# Design review: a minibinder against RaiA

The target was the ribosome-associated translation inhibitor RaiA from Flavobacteriaceae.

Target sequence: MKNPIQIQFVKIAVSESLTDYITNKLDVLFRKYPQLIKAQVYIKKETENRDKECVCEIELSLPGPRLFASSKEYNFEVSVKHTISELEHQLQKGKAKLLATH

Starting binder sequence: PSEEEDERLIERLRRAILEYWREHPNEDGEAYTEDEFVKLMLGHLAIEYLAMKGASEERIRRVARILRRRFGELAYKAFMDARAFLKEEAAR

Here is the predicted structure of the unmutated complex.
């Protein structure tokens, strides 16, 4: 895979600055969890909640079932940050099991 | 810790990683081979374990040497890259 991070802005204008922010955050995650294969990111606006309209959804591919997280926030950077934080929480649980001894 | 203790740590991690891999086949077809996955994860998890235990520089170098000798450059590079990353995180 030459570009493991795919970002789709769903029916909203592409933001180069947000793309860079997402890419930089996910690059760190990929360095920390080498089992990760790719990430699919969806950036969209929810039409029915004007206070928390900025939605980030991320699906991670890795050996086993894919991991998914989503966050709705008042701006996109916060939604991205929280979505990635939840994904890392899920990844850390798996790592802890591998590091544990009987 | 002795070199024998480090060998046992590496073997325990190797078995755990292999069990995970065999229970969770990759769905996406772009997966590592079993050998690649084990070596990458072993290097990464070994340094994380050592960091968690506050291992000395001497122990870190010894484990790196064992990984390189037993599992080759891929495991060694994974170990050293993860070590660099952990140092970067600690310096922030």
């Amino acid at each position: 895979m030459k570009n493991p991070i795919q970002i789709q802005f769903v029916k909203i204008a592409v933001s180069e600055s947000l793309t860079d922010y997402i890419t930089n955050k996910l690059d760190v995650l990929f360095r920390k969890y080498p089992q990760l294969i790719k990430a699919q990111v969806y950036i969209k606006k929810e039409t029915e909640n004007r206070d928390k309209e900025c939605v980030c959804e991320i699906e991670l591919s890795l050996p086993g079932p894919r991991l998914f997280a989503s966050s709705k926030e008042y701006n996109f950077e916060v939604s991205v940050k929280h979505t990635i934080s939840e994904l890392e929480h899920q990844l850390q649980k798996g790592k802890a099991k591998l590091l544990a001894t009987h | 810790p002795s070199e024998e203790e480090d060998e046992r740590l590496i073997e325990r991690l190797r078995r755990a990683i292999l069990e995970y891999w065999r229970e969770h086949p990759n769905e996406d077809g772009e997966a590592y081979t079993e050998d690649e996955f084990v070596k990458l994860m072993l290097g990464h998890l070994a340094i994380e374990y050592l960091a968690m235990k506050g291992a000395s520089e001497e122990r870190i170098r010894r484990v790196a040497r064992i990984l390189r000798r037993r599992f080759g450059e891929l495991a060694y590079k994974a170990f050293m890259d993860a070590r660099a990353f952990l140092k970067e995180e600690a310096a922030r």

All structures and binding effects described here were computed, and only experiments could confirm them.

## 1. Glutamate 48 to arginine

In the starting design, which served as the first reference, Glu48 on the binder's second helix lay against target Lys95 and formed a salt bridge with it. With arginine there, predicted affinity fell. The mutant could not be placed reliably on the target, probably because a positive side chain now faced the lysine.

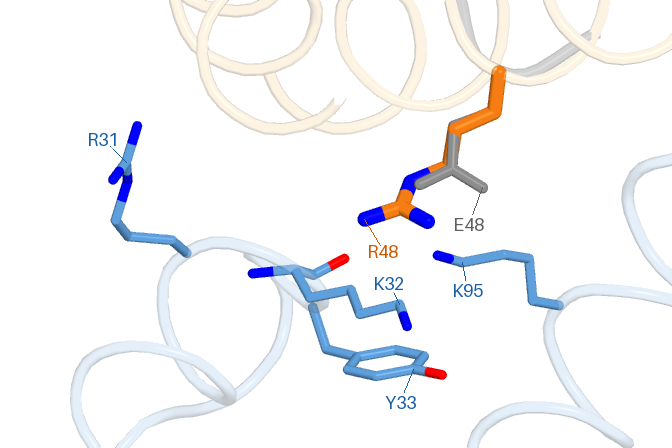
Glutamate 48 (gray) to arginine (orange), overlaid on the reference pose, with target Arg31, Lys32, Tyr33 and Lys95 in blue. In every panel, a dashed line is a polar contact in that particular model; only those that persist from model to model count as bonds in the text.

## 2. Phenylalanine 85 to methionine

Phe85, on the binder's fourth helix, rested against target Val28, Arg31 and Lys32. The methionine mutant scored about level with the reference and was not kept. Met85 reached Arg31 and Lys32 but not Val28, a loss perhaps offset by a new salt bridge from binder Glu89 to target Lys32.

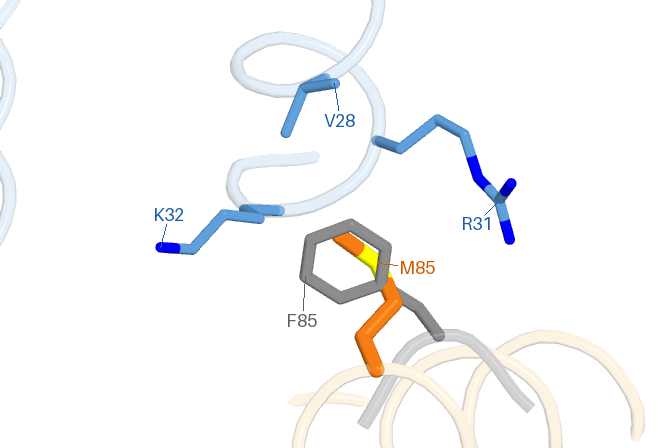
Phenylalanine 85 to methionine, with target Val28, Arg31 and Lys32.

## 3. Aspartate 28 to serine and leucine 40 to isoleucine

Binder Asp28, in a loop, formed a salt bridge with target Arg66, while Leu40 on the second helix only grazed target Pro34. This mutant was superior by the score and became the reference.

Ile40 settled against Pro34, whereas Ser28 gave up the salt bridge and just brushed target Ile37. Binder Arg12 also lost contact with target Thr101. A closer nonpolar fit to the proline ring may have outweighed these losses, but neither substitution was tested alone.

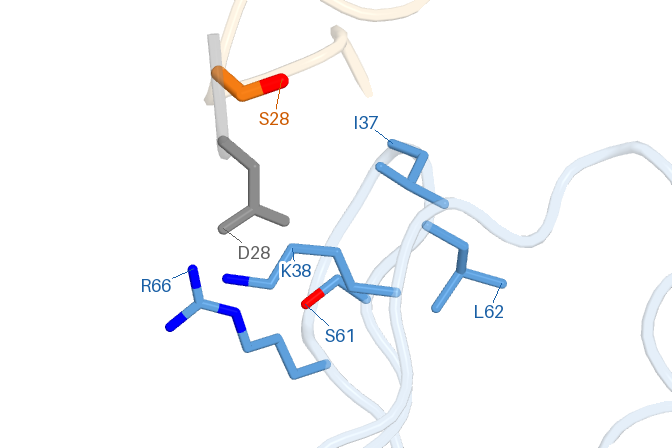
Aspartate 28 to serine, with target Ile37, Lys38, Ser61, Leu62 and Arg66.

## 4. Isoleucine 40 to valine and glutamate 48 to arginine

The binder's new Ile40 touched target Pro34, and its Glu48 still paired with target Lys95. Predicted affinity fell sharply, and no dependable pose emerged. The charge reversal had already been unfavorable alone, and shortening the side chain beside Pro34 may have added to the cost.

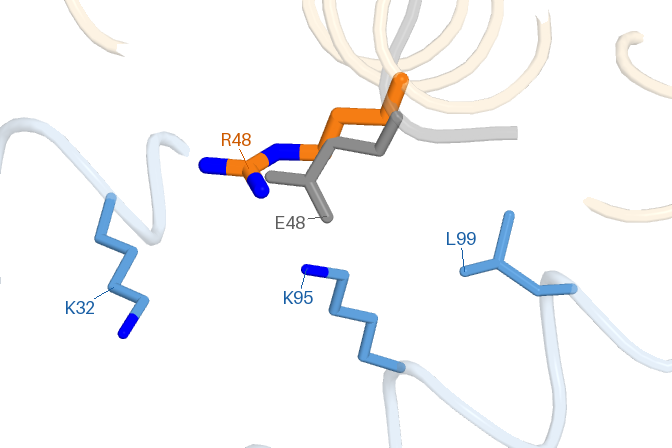
Glutamate 48 to arginine, with target Lys32, Lys95 and Leu99.

## 5. Alanine 31 to isoleucine and phenylalanine 37 to valine

The binder's loop residue Ala31 sat against target Ile37, and Phe37 on the second helix spanned target Gln35 and Pro63. By the score, the mutant was far inferior. Its placement was uncertain. Valine was plausibly too short to replace the ring, and isoleucine may have crowded the loop, but their effects could not be separated.

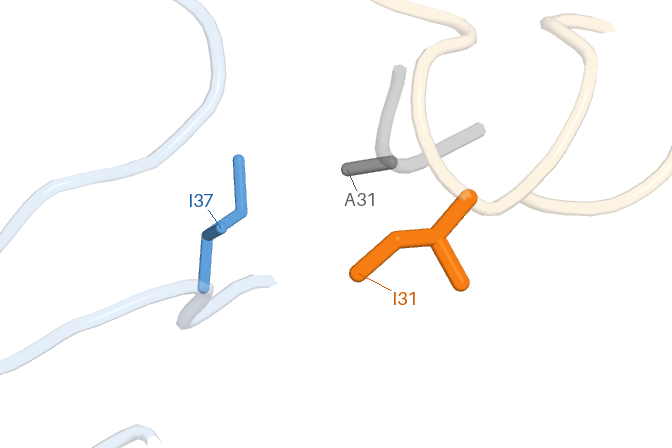
Alanine 31 to isoleucine, overlaid on the reference pose, with target Ile37.

## 6. Phenylalanine 37 to tryptophan and histidine 44 to isoleucine

Binder Phe37 contacted target Gln35 and Pro63. Two helical turns along, His44 hydrogen-bonded to the backbone of target Lys32 and leaned on Lys32 and Pro34. Replacing both brought a large fall in predicted affinity, with no trustworthy model of the complex. An isoleucine side chain cannot make that hydrogen bond, and tryptophan may have been too bulky; either could have been responsible.

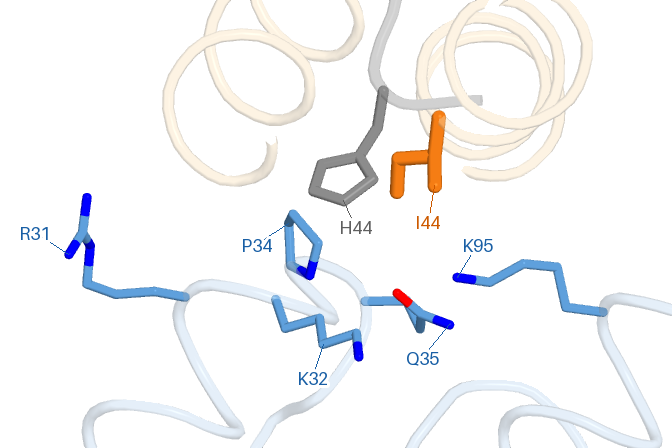
Histidine 44 to isoleucine, with target Arg31, Lys32, Pro34, Gln35 and Lys95.

## 7. Histidine 44 to tryptophan and leucine 45 to tyrosine

Next to binder His44 and its bond to the target's Lys32 backbone, Leu45 nestled among Lys95, Leu98 and Leu99 on a target helix. The double mutant was inferior by the score.

Tyr45 kept the same partners, and binder His24 gained contact with target Pro65. Trp44 touched target Arg31, Lys32 and Pro34 but made no hydrogen bond. That loss, or the bulk of two enlarged neighbors, may explain the result.

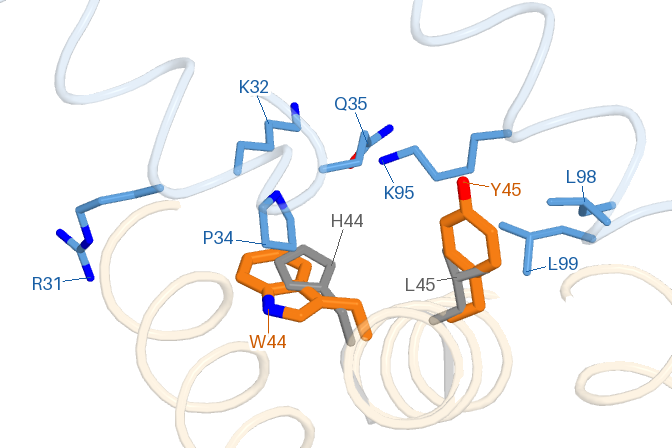
Leucine 45 to tyrosine and histidine 44 to tryptophan, with target Arg31, Lys32, Pro34, Gln35, Lys95, Leu98 and Leu99.

## 8. Phenylalanine 85 to lysine

The ring of binder Phe85 covered target Val28, Arg31 and Lys32. Predicted affinity fell when lysine took its place. Lys85 put a positive charge near target Arg31, and binder Glu88 lost its salt bridge to that arginine. Repulsion and lost packing probably both contributed.

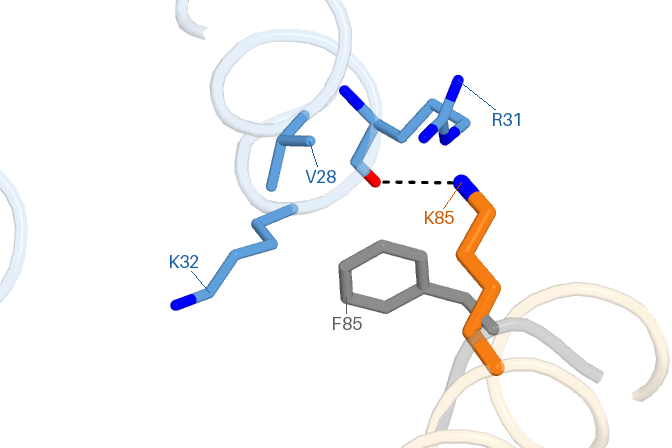
Phenylalanine 85 to lysine, with target Val28, Arg31 and Lys32.

## 9. Histidine 24 to threonine

His24, in a binder loop, lay against target Gly64. Threonine left predicted affinity essentially unchanged, so the reference stood. Thr24 touched both Pro63 and Gly64 of the target, suggesting that this contact did not require the histidine ring.

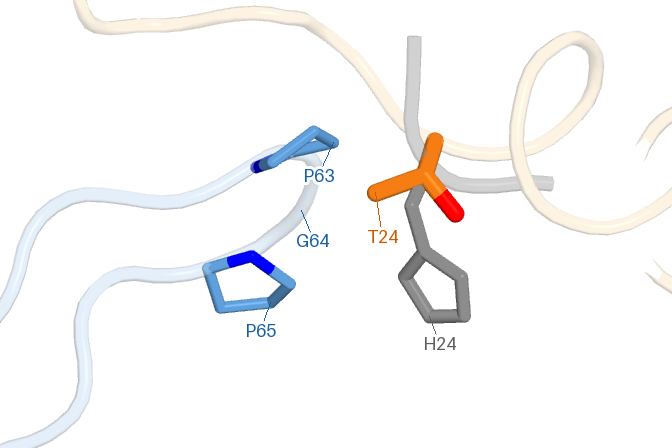
Histidine 24 to threonine, with target Pro63, Gly64 and Pro65.

## 10. Alanine 16 to valine

Ala16 on the binder's first helix scarcely reached target Leu98. The valine mutant proved inferior by the score. Val16 did make fuller contact with Leu98, so the contacts did not explain the decline. One possibility is that valine, branched close to the backbone, suited the helix less well than alanine.

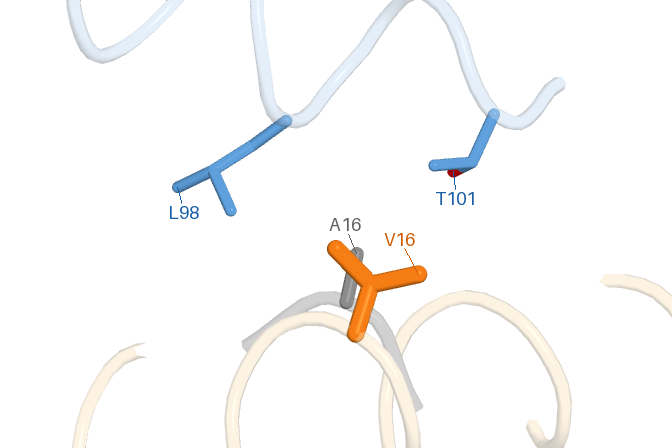
Alanine 16 to valine, with target Leu98 and Thr101.

## 11. Alanine 82 to asparagine

Ala82, on the binder's fourth helix, had no consistent contact with the target. Predicted affinity rose with asparagine, and this mutant became the reference, carrying Ser28 and Ile40 with it. Asn82 had no consistent target partner either, so any benefit was presumably indirect.

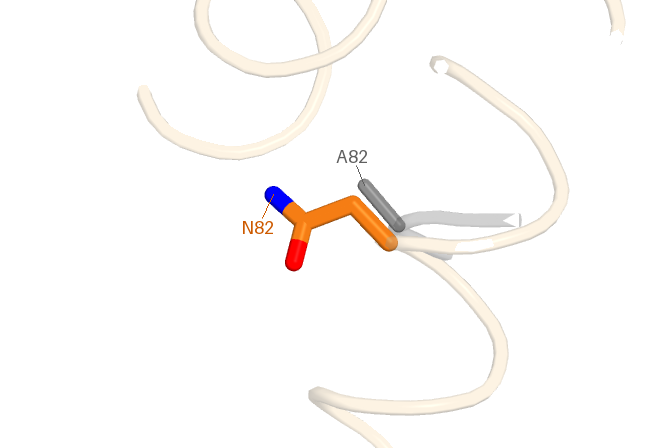
Alanine 82 to asparagine, with no target residue near enough to draw.

## 12. Alanine 31 to proline and phenylalanine 85 to methionine

In the new reference, binder Ala31 only skimmed target Ile37, while Phe85 still met target Val28, Arg31 and Lys32. Together, the substitutions caused a steep fall in predicted affinity. Pro31 pressed against Ile37, and Met85 again missed Val28. Proline restricts the backbone and may have strained the loop despite the added contact.

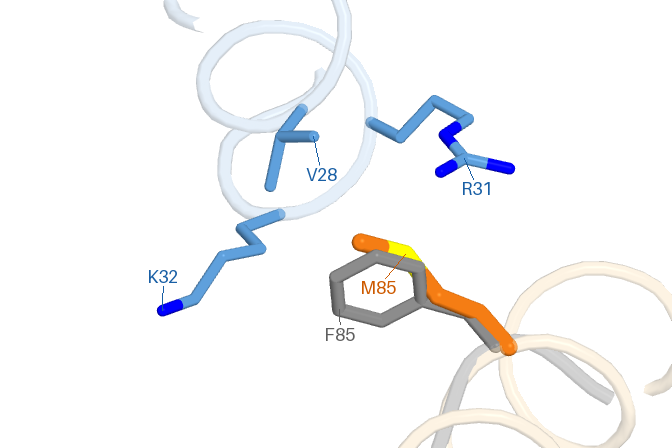
Phenylalanine 85 to methionine in the double mutant, with target Val28, Arg31 and Lys32.

## 13. Phenylalanine 85 to methionine

This mutant changed only binder Phe85, the partner of target Val28, Arg31 and Lys32. It was inferior to the reference by the score.

Met85 lost Val28, and unlike in mutant 2, no new salt bridge from binder Glu89 appeared, which may be why a once neutral substitution now carried a cost. The milder decline than in mutant 12 suggested that Pro31 had added a penalty there.

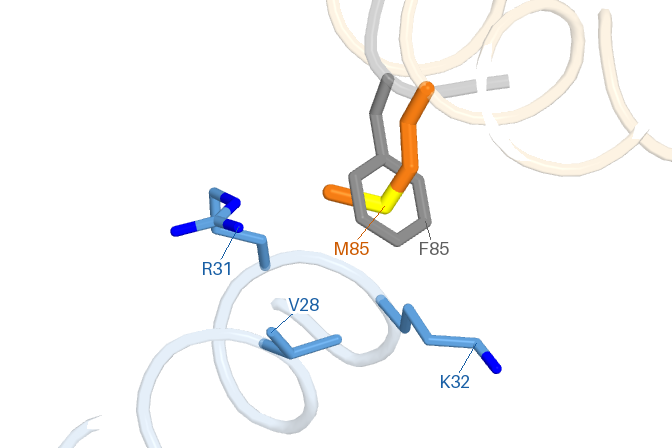
Phenylalanine 85 to methionine alone, with target Val28, Arg31 and Lys32.

## 14. Methionine 41 to lysine and phenylalanine 85 to leucine

Met41 on the binder's second helix lay across target Pro34 and Gln35, and binder Phe85 across target Val28, Arg31 and Lys32. The result was far inferior by the score, and no reliable pose was found. Lysine introduced a charge at a packing position and leucine removed the aromatic face, so two patches may have weakened at once.

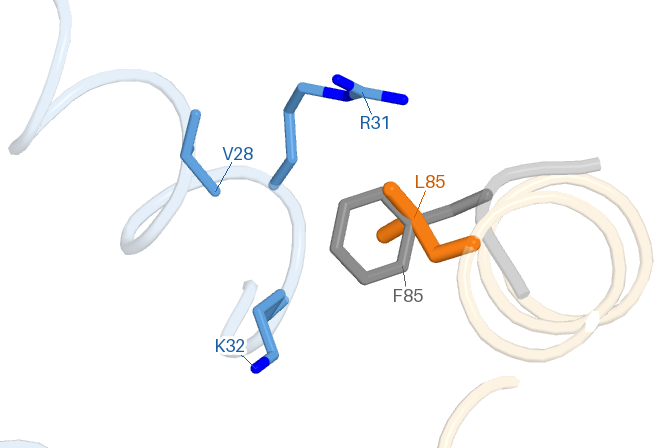
Phenylalanine 85 to leucine, with target Val28, Arg31 and Lys32.

## 15. Proline 25 to alanine and phenylalanine 85 to valine

The binder's loop residue Pro25 lightly touched target Pro63 and Gly64, while its Phe85 engaged target Val28, Arg31 and Lys32. Predicted affinity fell.

Ala25 made no lasting contact, and Val85 retained only Arg31. Binder Glu89 gained a salt bridge to target Lys32, evidently too little compensation. Valine's short reach was a likely cause, although removing the proline could also have mattered.

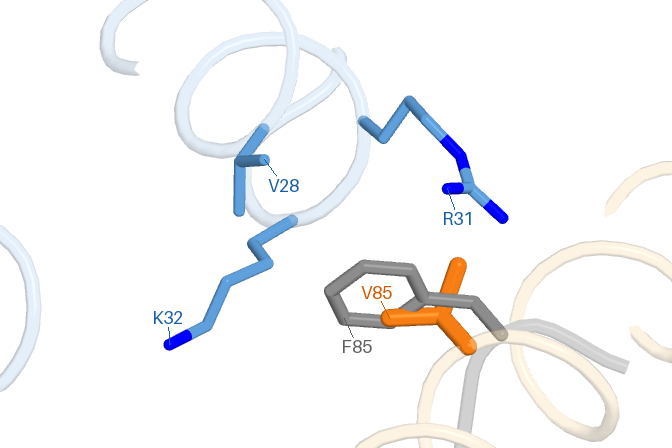
Phenylalanine 85 to valine, with target Val28, Arg31 and Lys32.

## 16. Histidine 44 to tryptophan

Binder His44 fitted against target Lys32 and Pro34 and hydrogen-bonded to the Lys32 backbone. Tryptophan, this time as a single substitution, was inferior by the score.

Trp44 kept the hydrogen bond and contacted target Tyr33, Pro34 and Lys95. However, binder Phe37, Met41 and Leu45 lost their contacts with target Gln35, Pro34 and Lys95, respectively. Because tryptophan mutants scored poorly both with and without the bond, excess bulk was the more consistent explanation.

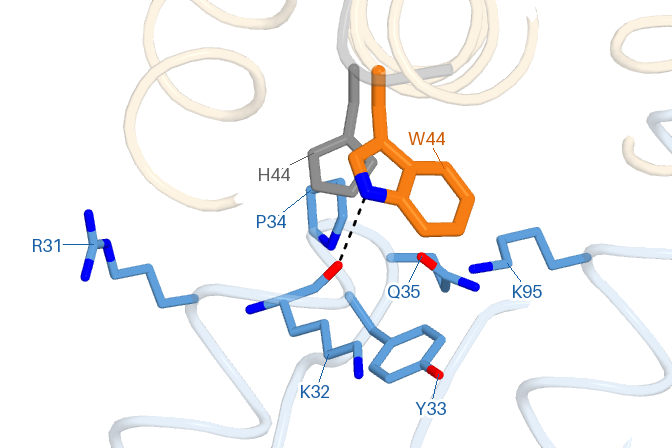
Histidine 44 to tryptophan, with target Arg31, Lys32, Tyr33, Pro34, Gln35 and Lys95.

## The final design and what the target favors

The best design was mutant 11, which combined aspartate 28 to serine, leucine 40 to isoleucine and alanine 82 to asparagine. It was far superior to the start by the score, and its interface was modelled with confidence.

Final binder sequence: PSEEEDERLIERLRRAILEYWREHPNESGEAYTEDEFVKIMLGHLAIEYLAMKGASEERIRRVARILRRRFGELAYKAFMDNRAFLKEEAAR

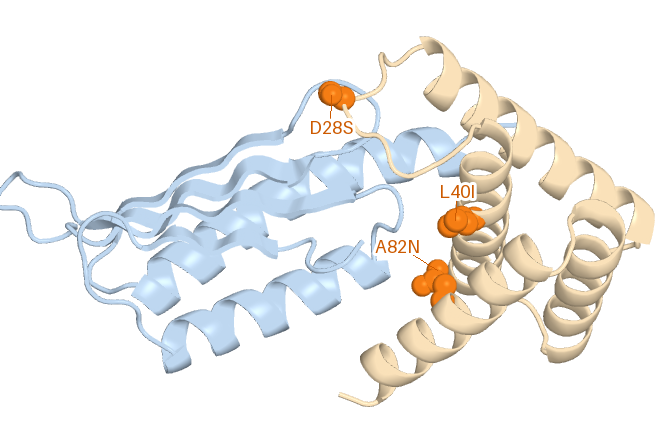
The final complex, with the target in pale blue, the binder in pale orange and the substituted side chains as orange spheres.

The predictions favored a closely fitted second helix. Nonpolar binder residues Phe37, Ile40 and Met41 covered the target loops around Pro34, Gln35 and Pro63, and binder Leu45 met the target helix at Lys95, Leu98 and Leu99. Binder position 44 did best with a compact hydrogen-bonding ring, and position 48 with an acid facing target Lys95. On the fourth helix, no replacement tried surpassed the aromatic Phe85, which reached target Val28 as well as Arg31 and Lys32.

Several polar contacts in the final model went untested. Binder Tyr20 and Tyr32 bonded to the target backbone at Pro63 and Pro34, and binder Glu27 and Glu88 paired with target Arg66 and Arg31. Binder position 24 tolerated threonine, and Asn82 was favored for reasons the contacts did not reveal.

The predictions argued against positive charge at binder positions 48 and 85, smaller side chains at 85, tryptophan at 44, valine at 16 and probably proline at 31. Changes at 37, 41 and 45 were unfavorable too, but were seen only in double mutants, so the case for preserving those residues was less certain.